# Side-chain replacements in a nanobody against HypA

The target is the hydrogenase maturation factor HypA from an Omnitrophica bacterium.

Target sequence: MHEIGLVDDIISKIRSELISLNGSGVKAVNICIGELEHVTPEHFEFHFRERAKGTKAEKSELKFKKVKARFRCKNCNHEFSISEGSIGCPDCGSKTSDIISGSGVYVESIEIY

Starting nanobody (VHH), numbered sequentially along the chain: EVQLVESGGGLVKPGGSLRLSCAASGRVTFSYFAAWFRQAPGKEREFVSAIRWDGSTKYADSVKGRFTISRDNAKNSLYLQMNSLRAEDTAVYYCAASEKIYFGFGFGGDFYWGQGTLVTVSS

Backbone model:
Amino acid sequence: MHEIGLVDDIISKIRSELISLNGSGVKAVNICIGELEHVTPEHFEFHFRERAKGTKAEKSELKFKKVKARFRCKNCNHEFSISEGSIGCPDCGSKTSDIISGSGVYVESIEIY
Amino acid sequence: EVQLVESGGGLVKPGGSLRLSCAASGRVTFSYFAAWFRQAPGKEREFVSAIRWDGSTKYADSVKGRFTISRDNAKNSLYLQMNSLRAEDTAVYYCAASEKIYFGFGFGGDFYWGQGTLVTVSS
């Protein structure tokens, strides 16, 4: 499942950071979920709890923030949301754009004891 | 009861240099995440530079190559060396610190903030 791979990557990154921090326990994990991702906090947390067993993040509080999708038109550089761009750039009609936010599931930060 | 105190601001001619300092007291530290922000009159506070716990740094595009962030954890101090100053660098500069371990250079966390120091670049 897509969620399991994301969870494993996040746990790996947390463990890497904790090695450098002398193994303090994890109080909280602040997670960003991009609007473009088909991942819910509930499904993510279910898999996280299973995969975090035996790690220092096992009992951590998960805090989630949704990151809205934003795009930049490659033709005119106008920035727009999903709803504004349903049929192309709202300013020029171009169907080519860059994603500037709203992609990915990642750890923003952790809080340690 | 001041936790972060900036100093080193002032009036400088274009092309000049200034070094800003920020001293932290109490249990506030620059060891995890530290940053400089600035705010020009009538504008939103904007990111200038940050340094992570591992020493990696990030700069706003407008200051890359001219500004250098550094810290001295033994003195609990954060610095910003500003070279080749321009009129658009005129702003109140704020230092910031967080107890969170940021995995990137995220900017949505709760920060401890200093009071600010004014930098004026007079053309």

Every structure and outcome here is a computed prediction, and none is a measurement.

## I to E at position 101

In the nanobody's CDR3, I101 rests against target L21 and I110 and shares a backbone hydrogen bond with I110. What happens if it becomes glutamate?

Predicted affinity is lower, so the starting design remains the parent sequence. The mutant has no reliable pose, but burying a charge between two hydrophobic side chains is probably costly.

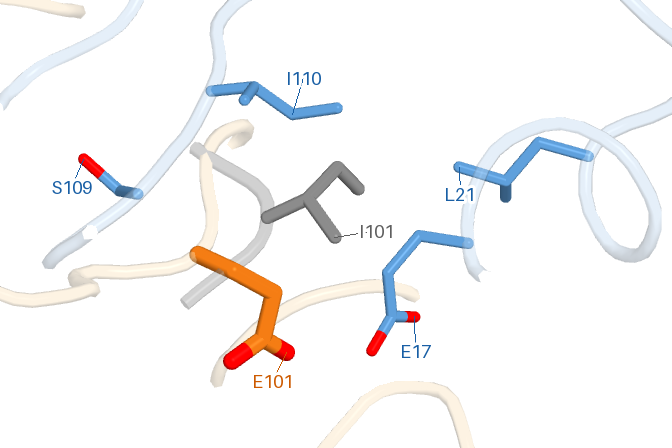
I to E at position 101, overlaid on the parent pose, with the old side chain gray, the new one orange and target E17, L21, S109 and I110 blue. Throughout, dashed lines are the polar contacts of just the one model drawn; only those that persist from model to model count as bonds in the text.

## I to S at position 101

Can a small, uncharged serine take over from I101 beside target L21 and I110?

Predicted binding is reduced, and isoleucine stays. This mutant's placement is also uncertain; serine likely offers too little nonpolar surface to cover the patch.

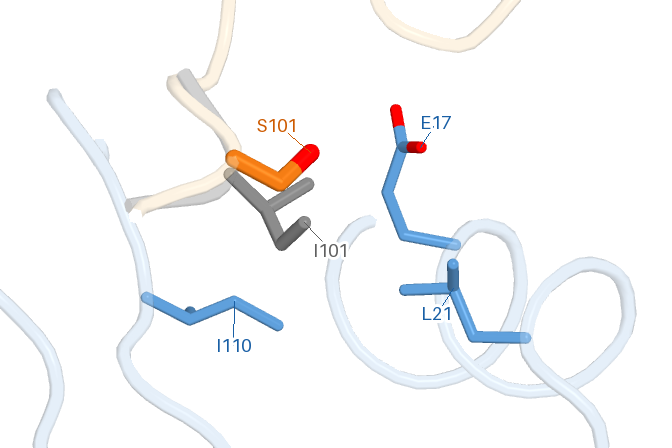
I to S at position 101, overlaid on the parent pose near target E17, L21 and I110.

## W to D at position 53 and K to L at position 100

W53 in CDR2 hydrogen-bonds to target E17 and lies against E17 and S20, while binder K100 contacts target S109 and E111. How do aspartate and leucine fare in their places?

The mutant has lower predicted affinity and is dropped. No dependable structure emerges. Aspartate may repel target E17, but the two effects cannot be separated.

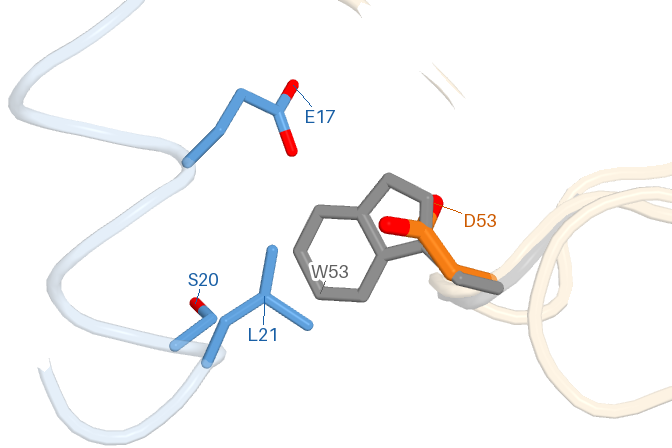
W to D at position 53, overlaid on the parent pose near target E17, S20 and L21.

## G to Y at position 108

G108 in CDR3 only grazes target K65 and E108. What does a tyrosine do here?

Predicted binding is essentially unchanged, and the parent sequence keeps glycine. The ring settles against target E108, so an added contact need not bring a gain.

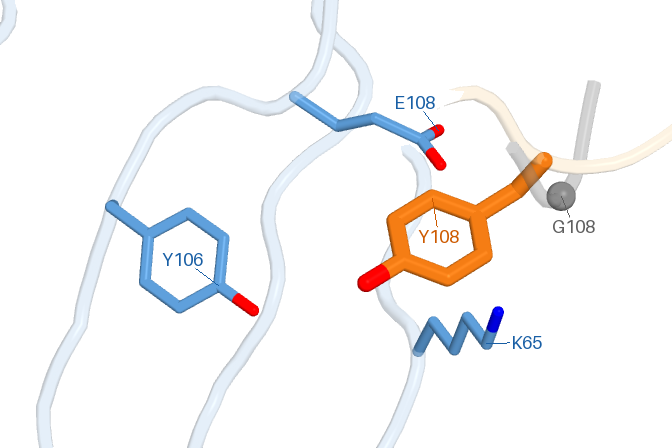
G to Y at position 108, with target K65, Y106 and E108.

## I to V at position 101 and G to T at position 108

Suppose binder I101, against target L21 and I110, shrinks to valine, while binder G108, at the fringe of target K65 and E108, becomes threonine. Which way does the prediction move?

Predicted affinity is higher, and this mutant becomes the parent sequence. V101 preserves both hydrophobic contacts and the backbone bond. T108 hydrogen-bonds to target K65 and E108, with a backbone hydrogen bond to E108 as well. These new bonds plausibly explain the gain, although neither replacement is tested alone.

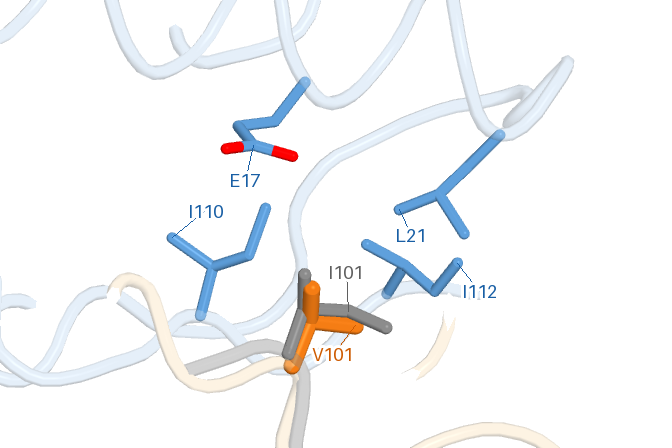
I to V at position 101, with target E17, L21, I110 and I112.

## K to I at position 100 and T to I at position 108

Binder K100 lies along target S109 and E111, and binder T108 bonds to target K65 and E108. What if both become isoleucine?

Predicted binding is greatly reduced, and neither replacement is kept. The pose is unresolved. Isoleucine cannot make threonine's side-chain hydrogen bonds and lacks lysine's charge, so either loss could matter in these polar surroundings.

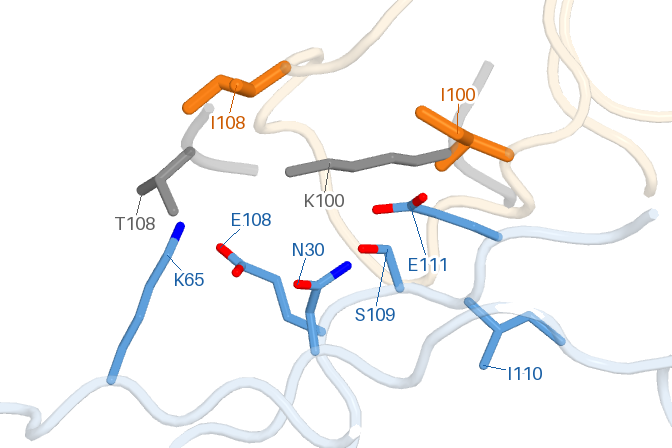
K to I at position 100 and T to I at position 108, with target N30, K65, E108, S109, I110 and E111.

## F to S at position 107

F107 in CDR3 makes only glancing contact with target E108. Does exchanging its ring for serine matter?

Predicted affinity stays about level, so phenylalanine remains. Serine gains a hydrogen bond to target E108 while binder T108 loses one to the same residue, and the two changes may cancel.

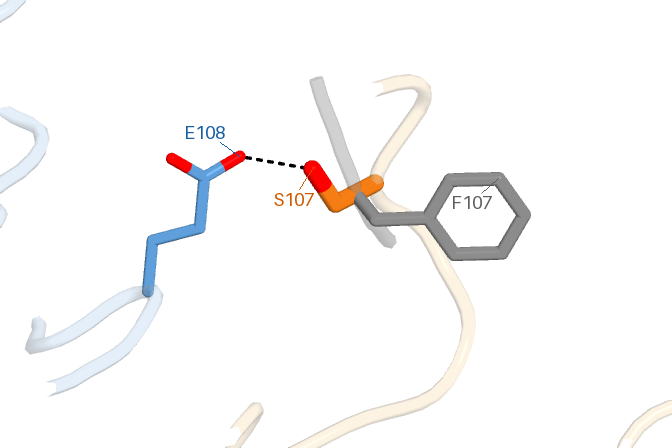
F to S at position 107, with target E108.

## V to S at position 101

Binder V101 covers target L21 and I110. With T108 now in the binder, how does serine fare at position 101?

Predicted affinity is much lower, and valine is retained. The mutant cannot be placed with confidence, but the result again suggests that this patch needs nonpolar carbon.

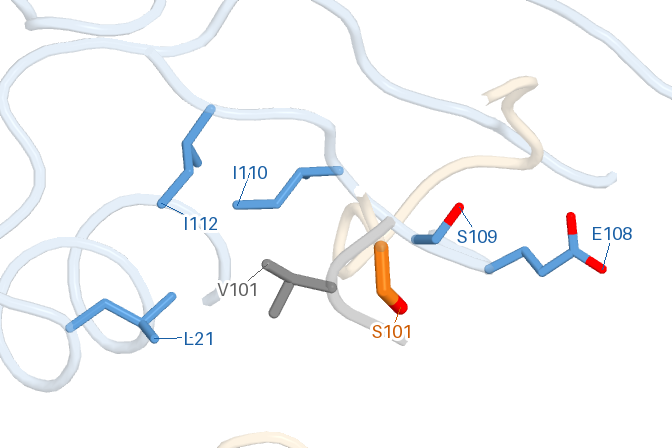
V to S at position 101, overlaid on the parent pose near target L21, E108, S109, I110 and I112.

## G to R at position 106

G106 in CDR3 hardly reaches target E108. What follows from giving it an arginine side chain?

Predicted binding is improved, and R106 joins the parent sequence. Arginine lies against target Y106, and a long cationic side chain often suits an aromatic ring. That contact seems to outweigh a new close approach between two positive charges, binder K100 and target K65.

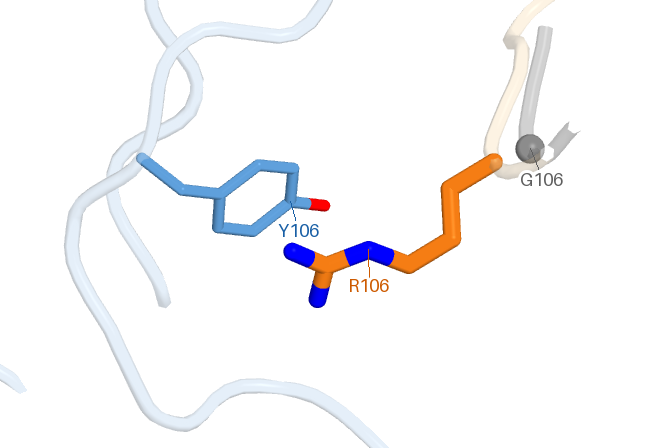
G to R at position 106, with target Y106.

## R to K at position 106

Binder R106 now leans on target Y106. How does lysine compare?

Predicted binding is about unchanged, and arginine stays. Lysine reaches the same ring, which suggests that either long, positive side chain can serve.

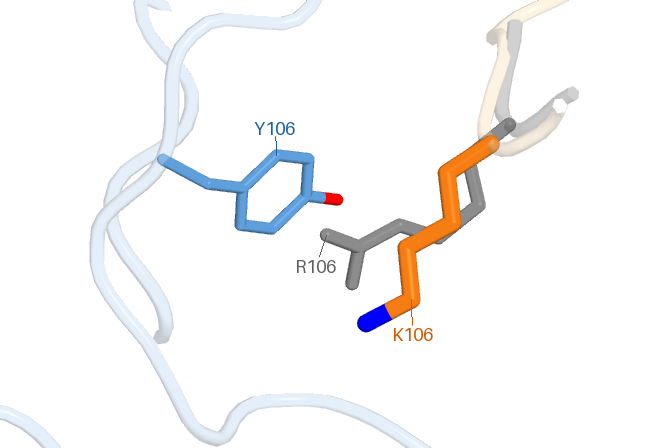
R to K at position 106, with target Y106.

## F to R at position 103 and R to T at position 106

F103 in CDR3 nestles among target K13, I14, E17, V107 and I110, its backbone bonded to that of target E108. What if it becomes arginine while binder R106, on target Y106, becomes threonine?

Predicted affinity is far lower, and the parent sequence stands. There is no trustworthy pose to inspect. Arginine may fit poorly in a partly hydrophobic site beside target K13, and threonine may fall short of the tyrosine, but their shares are unknown.

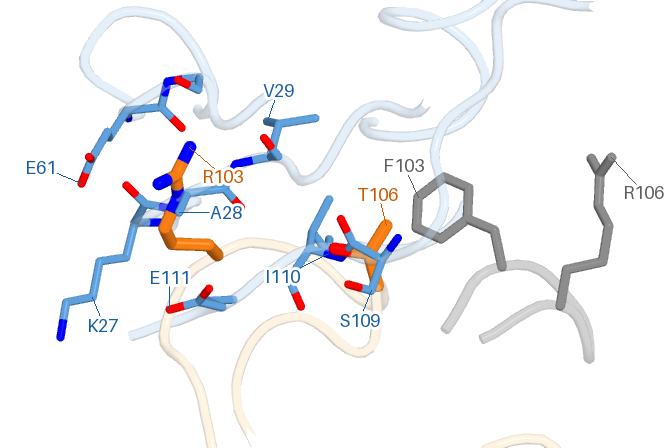
F to R at position 103 and R to T at position 106, overlaid on the parent pose, with target K27, A28, V29, E61, L62, S109, I110 and E111.

## Y to S at position 102 and T to W at position 108

Y102 in CDR3 covers target E108 and S109, and binder T108 bonds to target K65 and E108. What comes of shrinking the first to serine and enlarging the second to tryptophan?

The mutant is set aside, with predicted binding sharply reduced. S102 only skims its neighbours, and W108 keeps just the backbone bond to target E108. Both losses probably contribute, and the easing of the close approach between binder K100 and target K65 does not make up for them.

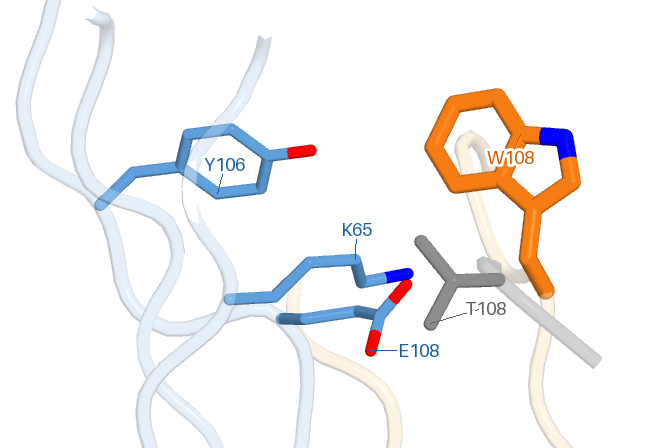
T to W at position 108, with target K65, Y106 and E108.

## V to A at position 101

In the present parent sequence, V101 touches target L21, I110 and I112. What does alanine, also nonpolar, do there?

Predicted affinity is lower, so valine stays. Alanine holds the backbone bond and the contact with target L21 but loses the packing against both isoleucines. It appears too short, even though binder W53 gains a hydrogen bond to target S20.

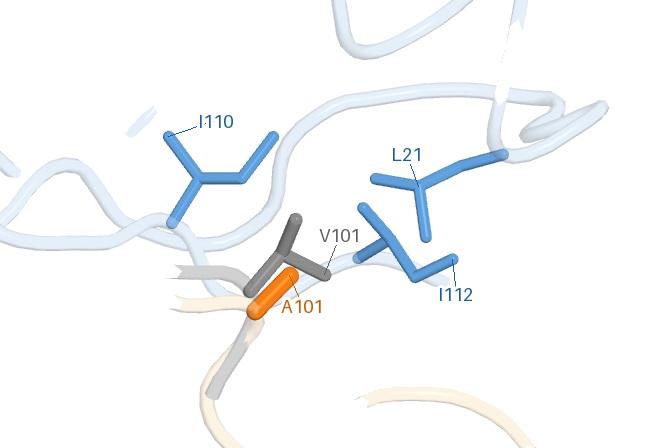
V to A at position 101, with target L21, I110 and I112.

## W to L at position 53

Binder W53 spreads over target E17, S20 and L21 and hydrogen-bonds to E17. How does leucine suit this stretch of helix?

Predicted binding is reduced, and tryptophan is kept. Leucine touches only target L21. Although binder K100 no longer crowds target K65, the broad ring and its hydrogen bond apparently count for more.

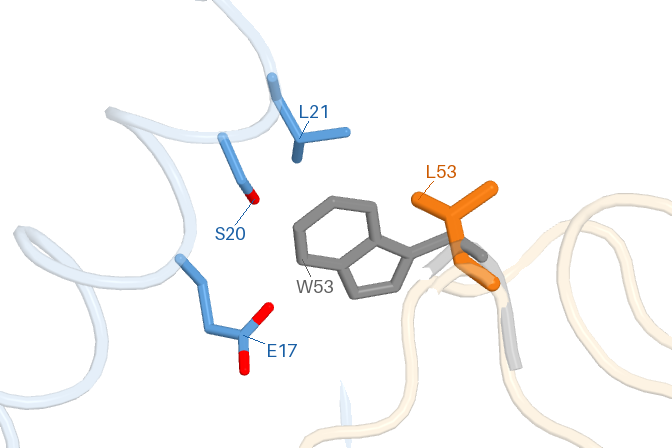
W to L at position 53, with target E17, S20 and L21.

## K to Q at position 100 and Y to K at position 102

Binder K100 contacts target S109 and E111, near the like charge of target K65, and binder Y102 rests on target E108 and S109. What if glutamine and lysine shift the positive charge from position 100 to 102?

Predicted affinity is much lower, and both replacements are discarded. With the pose in doubt, contacts cannot explain this, though losing the tyrosine ring is one candidate.

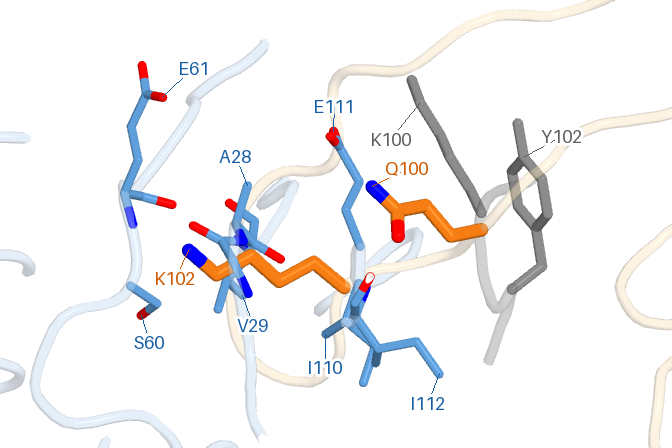
K to Q at position 100 and Y to K at position 102, overlaid on the parent pose, with target K27, A28, V29, S60, E61, I110, E111 and I112.

## F to L at position 103

Binder F103 sits between the target's helix, at K13, I14 and E17, and its strand, at V107 and I110. What happens with leucine?

Predicted affinity is higher, and L103 enters the parent sequence. Leucine keeps target K13, E17 and V107 and the backbone bond to E108, but gives up I14 and I110. Binder K100 also ceases to crowd target K65. Fewer contacts do not explain a gain; an easier fit or less charge repulsion might.

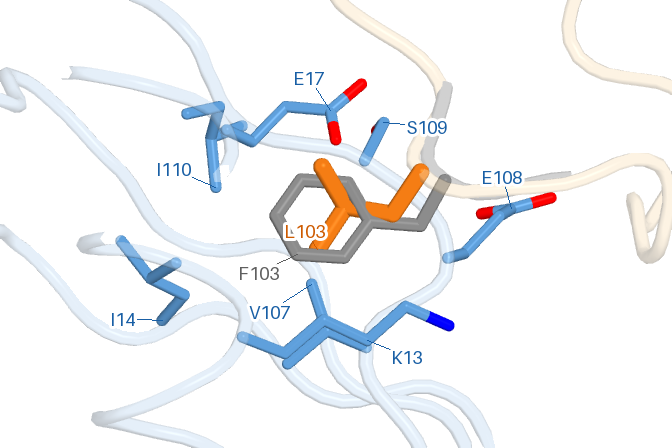
F to L at position 103, with target K13, I14, E17, V107, E108, S109 and I110.

## Y to L at position 102

Next door, binder Y102 lies across target E108 and S109. How does leucine do in place of this ring?

Predicted binding is strongly reduced, so tyrosine remains. Leucine touches target S109 but loses E108, suggesting that tyrosine's reach and flat face matter here.

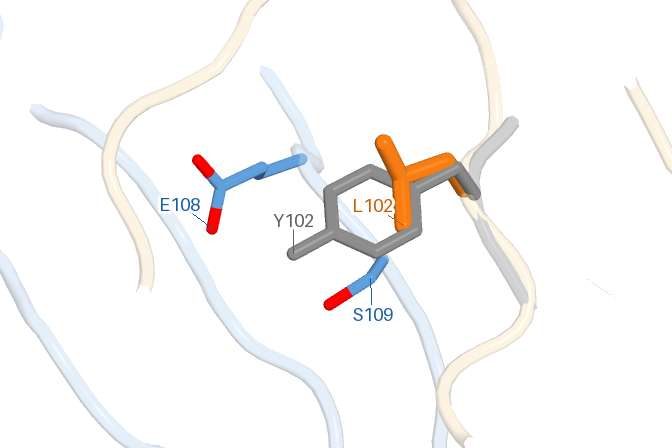
Y to L at position 102, with target E108 and S109.

## The resulting nanobody

The best design carries I to V at position 101, F to L at position 103, G to R at position 106 and G to T at position 108. Its predicted affinity is far higher than the starting design's, and its interface is modelled with confidence.

Final sequence: EVQLVESGGGLVKPGGSLRLSCAASGRVTFSYFAAWFRQAPGKEREFVSAIRWDGSTKYADSVKGRFTISRDNAKNSLYLQMNSLRAEDTAVYYCAASEKVYLGFRFTGDFYWGQGTLVTVSS

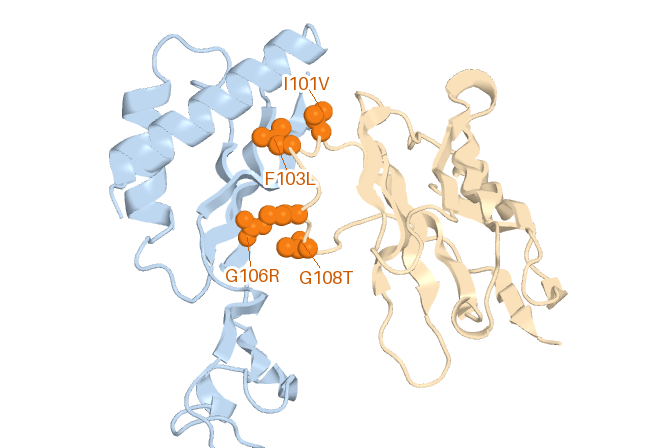
The whole final complex, with the target pale blue, the binder pale orange and the side chains that differ from the start as orange spheres.

## What HypA wants from a binder

The predictions favor a CDR3 that pairs with the target's strand, through backbone bonds from binder positions 101 and 103 to target I110 and E108. Both positions suit branched hydrophobic side chains: valine at 101, against target L21, I110 and I112, and leucine at 103, between helix and strand. Between them, tyrosine is favored at 102 to cover target E108 and S109.

On the target's helix, the predictions favor tryptophan at binder position 53, next to binder R52, which forms a salt bridge with target E17 and is never varied. Binder position 106 takes arginine or lysine against target Y106. Threonine at binder position 108 supplies hydrogen bonds to target K65 and E108, and binder K100 lies along target S109 and E111, though the contribution of neither is isolated.

The changes to avoid, by these predictions, are a charged, polar or very small side chain at 101 and the loss of the rings at 53 or 102. Arginine at 103 and isoleucine or tryptophan at 108 are suspect too, but appear only in double mutants.